Editing a minibinder against translation initiation factor IF-3

The target is translation initiation factor IF-3 from Prochlorococcus marinus.

Target sequence: MPPRPRFDRRAPVRELPNINDRIKYPQLRVVDADGTQLGVINREAALEVAQERELDLVLVSEKANPPVCRIMNYGKFKFEQEKKAKEAKKKSHQTEVKEVKMRYKIDQHDYEVRINQATRFLKAGDKVKCTVIFRGREIQHTNLAESLLARMAKDLEEQAEVQQTPKREGRNMIMFLTPRKTPLIKNEKEVTTSAKAERTIS

Starting binder sequence: GEELEFEVFMIKDIDDEDYGPDEVLMLVFVAVEGKNGVKLASFLVDMKNGELTELPLDELKEDYIEQIEEWIRENIDDFYDYVMRRREEAAQ

Predicted structure:
Amino acid sequence: MPPRPRFDRRAPVRELPNINDRIKYPQLRVVDADGTQLGVINREAALEVAQERELDLVLVSEKANPPVCRIMNYGKFKFEQEKKAKEAKKKSHQTEVKEVKMRYKIDQHDYEVRINQATRFLKAGDKVKCTVIFRGREIQHTNLAESLLARMAKDLEEQAEVQQTPKREGRNMIMFLTPRKTPLIKNEKEVTTSAKAERTIS
Amino acid sequence: GEELEFEVFMIKDIDDEDYGPDEVLMLVFVAVEGKNGVKLASFLVDMKNGELTELPLDELKEDYIEQIEEWIRENIDDFYDYVMRRREEAAQ
């Protein structure tokens, strides 16, 4: 079953969650720092529990009924998450990312050059950042850039996975391709018996 | 049967000197409903380099992590638009 997220795309997501006295709901389901449920209690009792532990009451699920709060040291939580994020970013840069740039009205010859470049990068194990550059008023033609990048994704589908569909980034439209570890398997029903035999021959 | 339920409760735009004004590095915080309470997770979304990485908070089933990551990827334009709107509002 697909997940059912509680994310309202049109409502603002707070940069800062409601914390302590900012929480105004009269009844709350309170979860201890380790994720264990403390039960449904009134707002005042929840605030007292957090205060006695010298921790914070943090609203983590506003749309639940009753809303859910987690007890934690919010300052420490925020600081540690930012620190982990910066460290993870540094470690992830070991993988090379190569850029292939083009205009949305690229001709067929230049398109093939770009495909060959992307193929070489993907074979080398590099990610490929596919960038369509807009000039002046061209930024109003994002549909054409999306179509170009979709074509590129299809032409490279045996060598790469699309990490994210094309998106705007300023004056550019950007798509990322990641090398496949194994080739995409096609014709699933026809290959079932052959896959077993292939193993034994090698 | 049981379905994975989660709520995005915070998005933090990370300021990093290597990122230009149209490039986004963000943390997405989710609360995951479970039988034994609510578990928290965070995901580092690096849109410049095309990386999406779970930063562990609570223990979660790997299957849940993978489903949330897939959902974030499917909705990445909404996250980008949110961050860029917030940056525009802050610059006014």

All structures and changes in binding described here are predictions, not measurements.

Problem: The first step makes E7W/D18E, in the binder's first strand and a loop. What happens?

Solution: Predicted binding is weaker. Binder Glu7 hydrogen-bonds to target Ser61 and the backbone of Glu62; tryptophan still lies against Ser61 but makes neither bond. Binder position 18 keeps its salt bridge to target Lys89, so the lost hydrogen bonds are the likelier cause, though the edits are not separated. The start remains the working design.

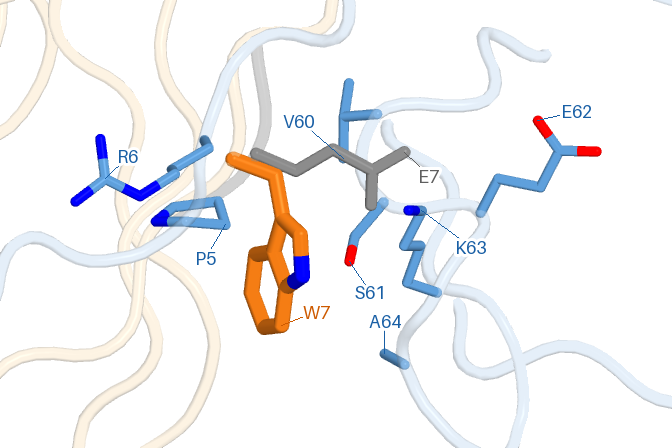
E7W, with the old side chain gray, the new one orange, and target residues including Ser61, Glu62 and Lys63 blue. Each close-up shows one of several predicted models, with close polar atoms joined by dashes; a bond that most other predictions lack is treated as absent in the text.

Problem: How does R86H, in the binder's helix, fare?

Solution: The predicted effect is neutral. Arg86 only grazes target Glu15, while histidine hydrogen-bonds to it and meets Val13. Some packing against the target's helix disappears, perhaps offsetting the gain. The edit is not kept.

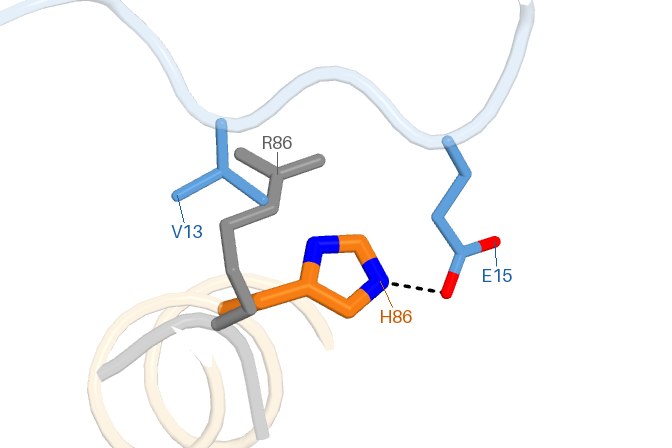
R86H beside target Val13 and Glu15.

Problem: What follows from F6Q/E7D, at adjacent positions in the first strand?

Solution: Predicted binding is far weaker, and the pair is dropped. Binder Phe6 rests on target Pro5 and Glu7 bonds to Ser61 and Glu62, but the variant cannot be placed reliably. Losing a ring and shortening the acid could each matter; neither can be singled out.

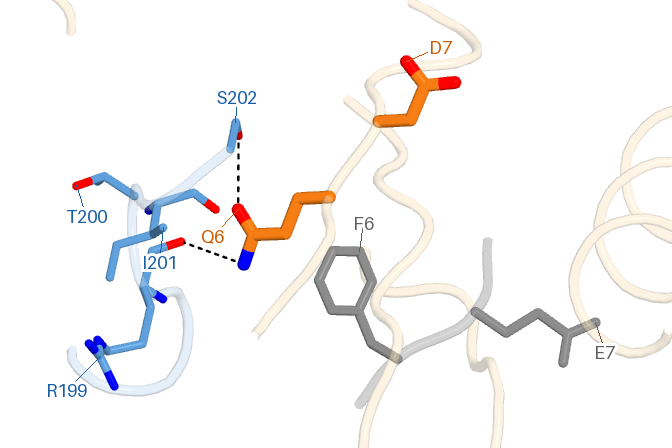
F6Q/E7D, with the old binder overlaid on the new pose and target Arg199 to Ser202 drawn.

Problem: Y80H puts a smaller ring on the helix. Does it matter?

Solution: It is predicted to be harmless, but is not adopted. Tyr80 lies against target Glu169, whereas histidine finds no lasting partner and the binder shifts. That contact appears dispensable.

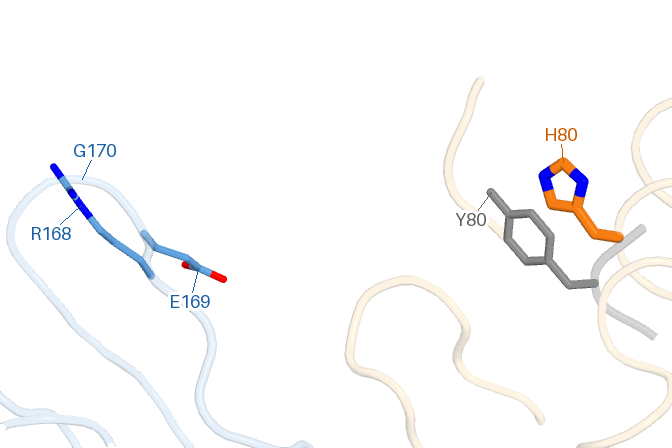
Y80H with target Arg168, Glu169 and Gly170.

Problem: E23H removes a negative charge from a loop. What is the result?

Solution: Predicted binding is essentially unchanged, and the working design stands. Glu23 only brushes target Glu169, and histidine holds no stable contact. As the binder moves, target Lys89 exchanges salt bridges with binder Asp16 and Asp18 for a hydrogen bond with Tyr19.

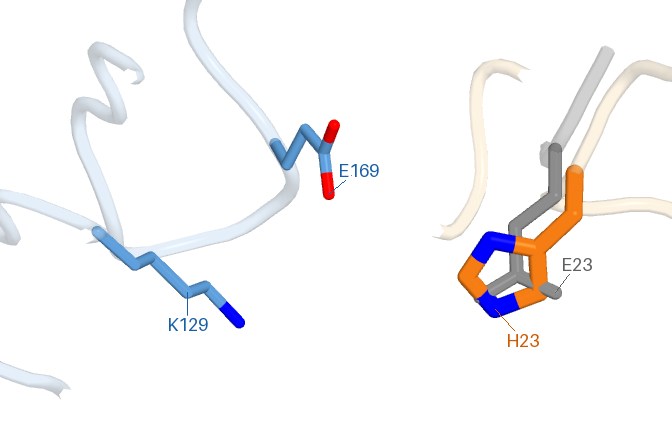
E23H with target Lys129 and Glu169.

Problem: F9I swaps a ring for a branched side chain in the first strand. How does it compare?

Solution: It is inferior by the score, so Phe9 stays. Both side chains touch target Val60, but with isoleucine, binder Glu7 loses its bond to the target's Glu62 backbone and binder Met10 leaves target Pro17. The ring may help seat the strand in a way that hydrophobicity alone does not.

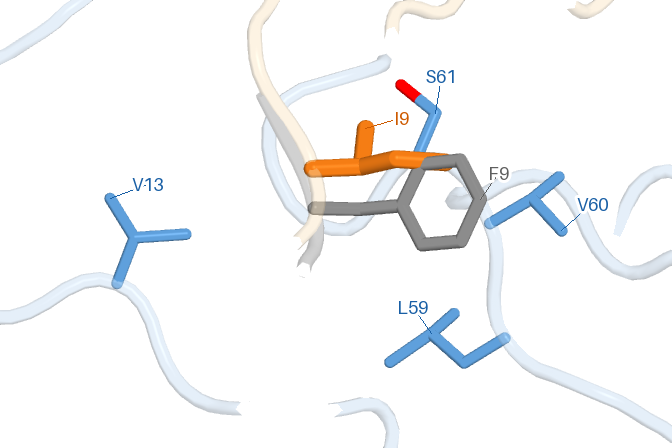
F9I among target Val13, Leu59, Val60 and Ser61.

Problem: E51Q turns an acid into an amide in the fourth strand. What is the effect?

Solution: The score is about level, and the edit is set aside. A salt bridge to target Lys127 gives way to hydrogen bonds with target Ser92 in a shifted pose, plausibly an even trade.

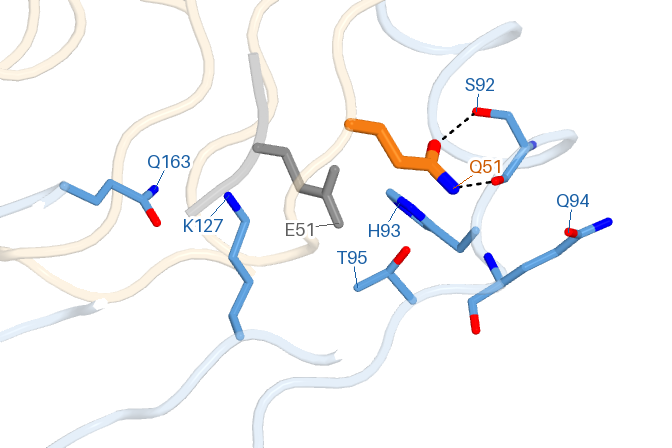
E51Q with target Ser92, His93 and Lys127.

Problem: The next step is D22E/N49D, both in loops. How does the pair do?

Solution: Predicted binding hardly moves, and neither edit is retained. Binder Glu22 pairs with target Arg171, while position 49 trades a hydrogen bond to target His93 for a salt bridge to Lys89. Binder Asp16 and Asp18 lose that same lysine, so its pairing may simply have moved.

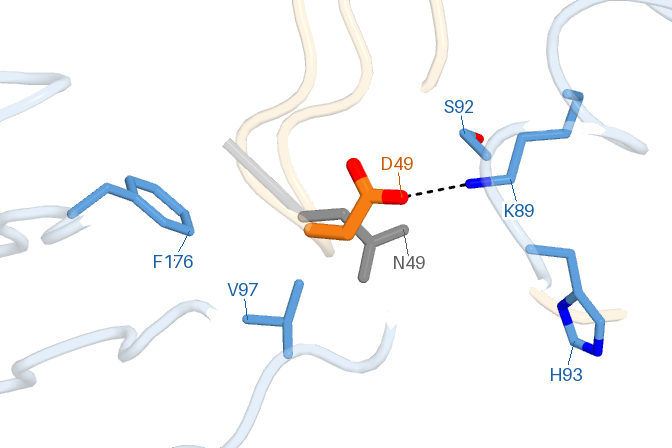
N49D with target Lys89, His93 and Val97.

Problem: K39F replaces a charge with a ring in the third strand. What happens?

Solution: The predicted effect is positive, and K39F enters the working design. Either side chain only skims target Arg70, so direct contacts do not explain the gain. Removing a positive charge near that arginine is one possible reason.

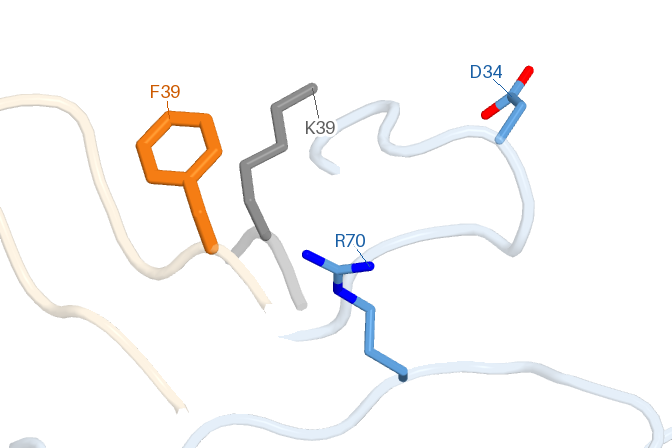
K39F near target Asp34 and Arg70.

Problem: D78E lengthens an acid on the helix. Does anything change?

Solution: The predicted effect is negligible, so Asp78 stays. It has no stable partner in the working design, while glutamate reaches target Arg10 for a salt bridge. The pose also shifts and other packing is lost, which may cancel any benefit.

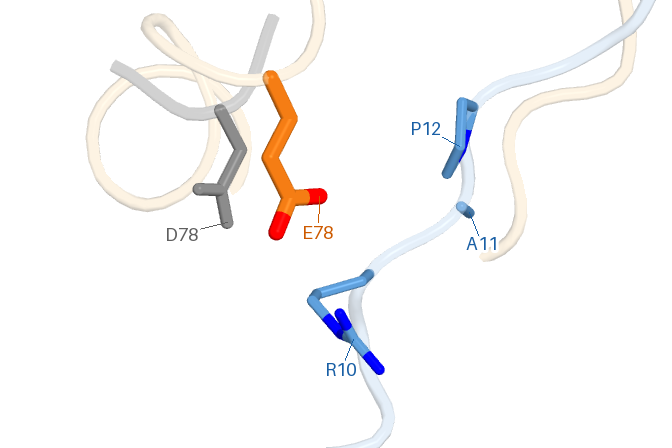
D78E beside target Arg10, Ala11 and Pro12.

Problem: D13E makes the same exchange in the first strand. How does it fare?

Solution: Predicted binding is stronger, and D13E is carried forward with K39F. Neither acid contacts the target steadily, leaving the cause unclear. Elsewhere, binder Leu4, Phe6 and Gln67 gain contacts with target Arg4, suggesting an indirect effect.

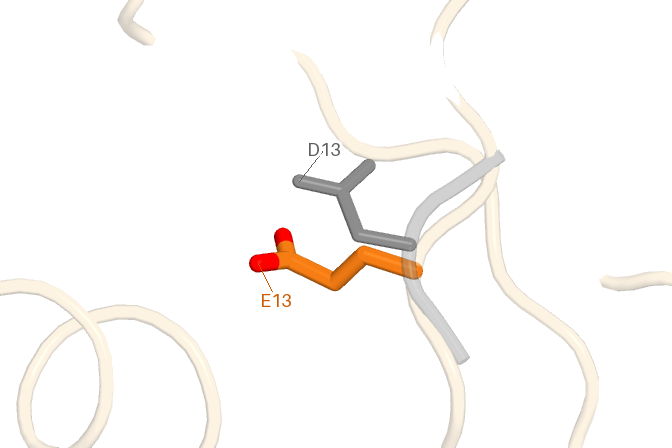
D13E, with no target residue close enough to draw.

Problem: R85E/R86E reverses two charges on the helix. What follows?

Solution: The pair is predicted to be harmless, though it is not kept. The arginines hydrogen-bond to the target backbone at Arg9 to Ala11 and at Arg14. The glutamates lose these bonds, with Glu85 resting on target Pro12. Either the bonds add little, or new contacts compensate, such as binder Glu5 pairing with target Lys63.

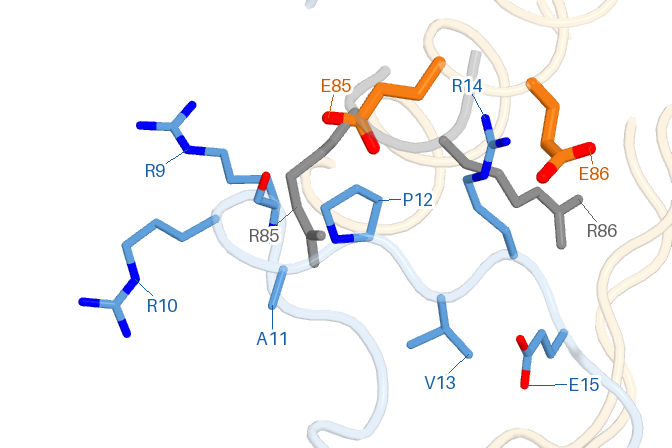
R85E/R86E along target Arg9 to Glu15.

Problem: E7N places a shorter, neutral side chain in the first strand. What is the outcome?

Solution: It is predicted to be harmful and is discarded. Glu7 hydrogen-bonds to target Ser61 and the backbone of Glu62 and Lys63; asparagine bonds to the backbone of Val60 instead. Glutamate's reach and charge seem to suit this site, consistent with the steps involving tryptophan and aspartate.

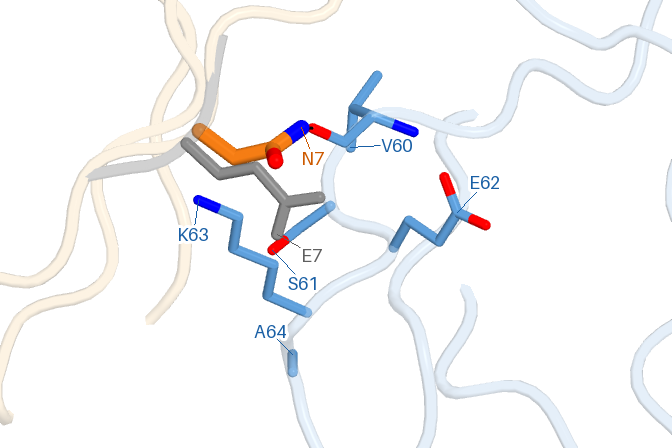
E7N beside target Val60 to Ala64.

Problem: How does R73N, on the helix, compare with the working design?

Solution: The predicted effect is negative, so Arg73 remains. Arginine touches target Gln163, whereas asparagine bonds to the backbone of Leu184 and Ile185. Meanwhile binder Lys12 loses its salt bridge to target Glu82, and binder Met10 leaves target Pro17. Such losses may outweigh the new bonds.

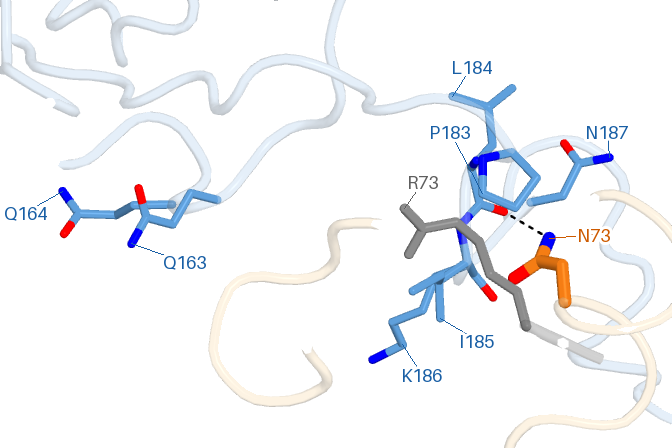
R73N with target Gln163, Pro183, Leu184 and Ile185.

Problem: F29V/M47Y removes a ring from the second strand and adds one to a loop. What results?

Solution: The pair is superior by the score and is kept. Phe29 lies against target Phe77 and Gln81, and Met47 grazes target Glu169 and Phe176; neither replacement has a lasting contact. The binder shifts, however, and its Phe9 gains target Pro17, Val58 and Phe77. The smaller valine may make room for this, but neither edit is tested alone.

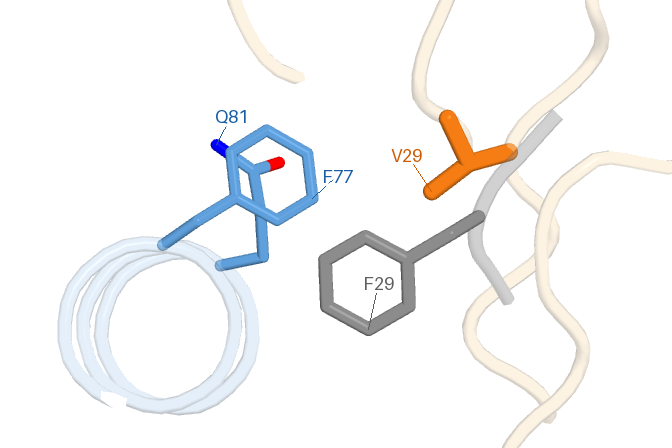
F29V with target Phe77 and Gln81.

The best design overall carries D13E/F29V/K39F/M47Y. Its predicted binding is far stronger than the start's, and its interface is modelled with confidence.

Final binder sequence: GEELEFEVFMIKEIDDEDYGPDEVLMLVVVAVEGKNGVFLASFLVDYKNGELTELPLDELKEDYIEQIEEWIRENIDDFYDYVMRRREEAAQ

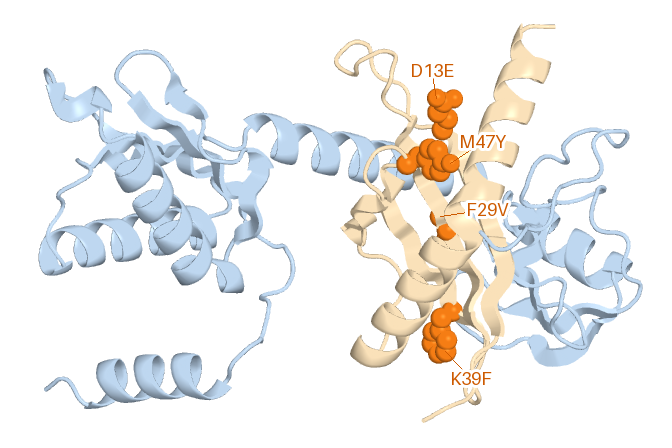
The whole final complex, with the target pale blue, the binder pale orange and side chains that differ from the start as orange spheres.

The predictions favor a binder whose strands cover the target's hydrophobic surface around Val60 and Phe77, using an aromatic ring at binder position 9, supported by Ala31, Leu40 and Leu57. Beside it, they favor glutamate at position 7, hydrogen-bonding to target Ser61 and the following loop. Nonpolar binder residues Ile14, Leu27, Leu44 and Leu55 line the target helix. Complementary charges surround them: binder Lys12 meets target Glu82, binder Asp58 meets target Arg70, and binder Glu23 and Asp46 meet target Lys89.

The predictions also favor binder Phe39, Glu13 and the Val29/Tyr47 pair, despite little direct contact. They argue against replacing Glu7, putting isoleucine at position 9 or asparagine at position 73, and counting on extra peripheral salt bridges alone to improve a design.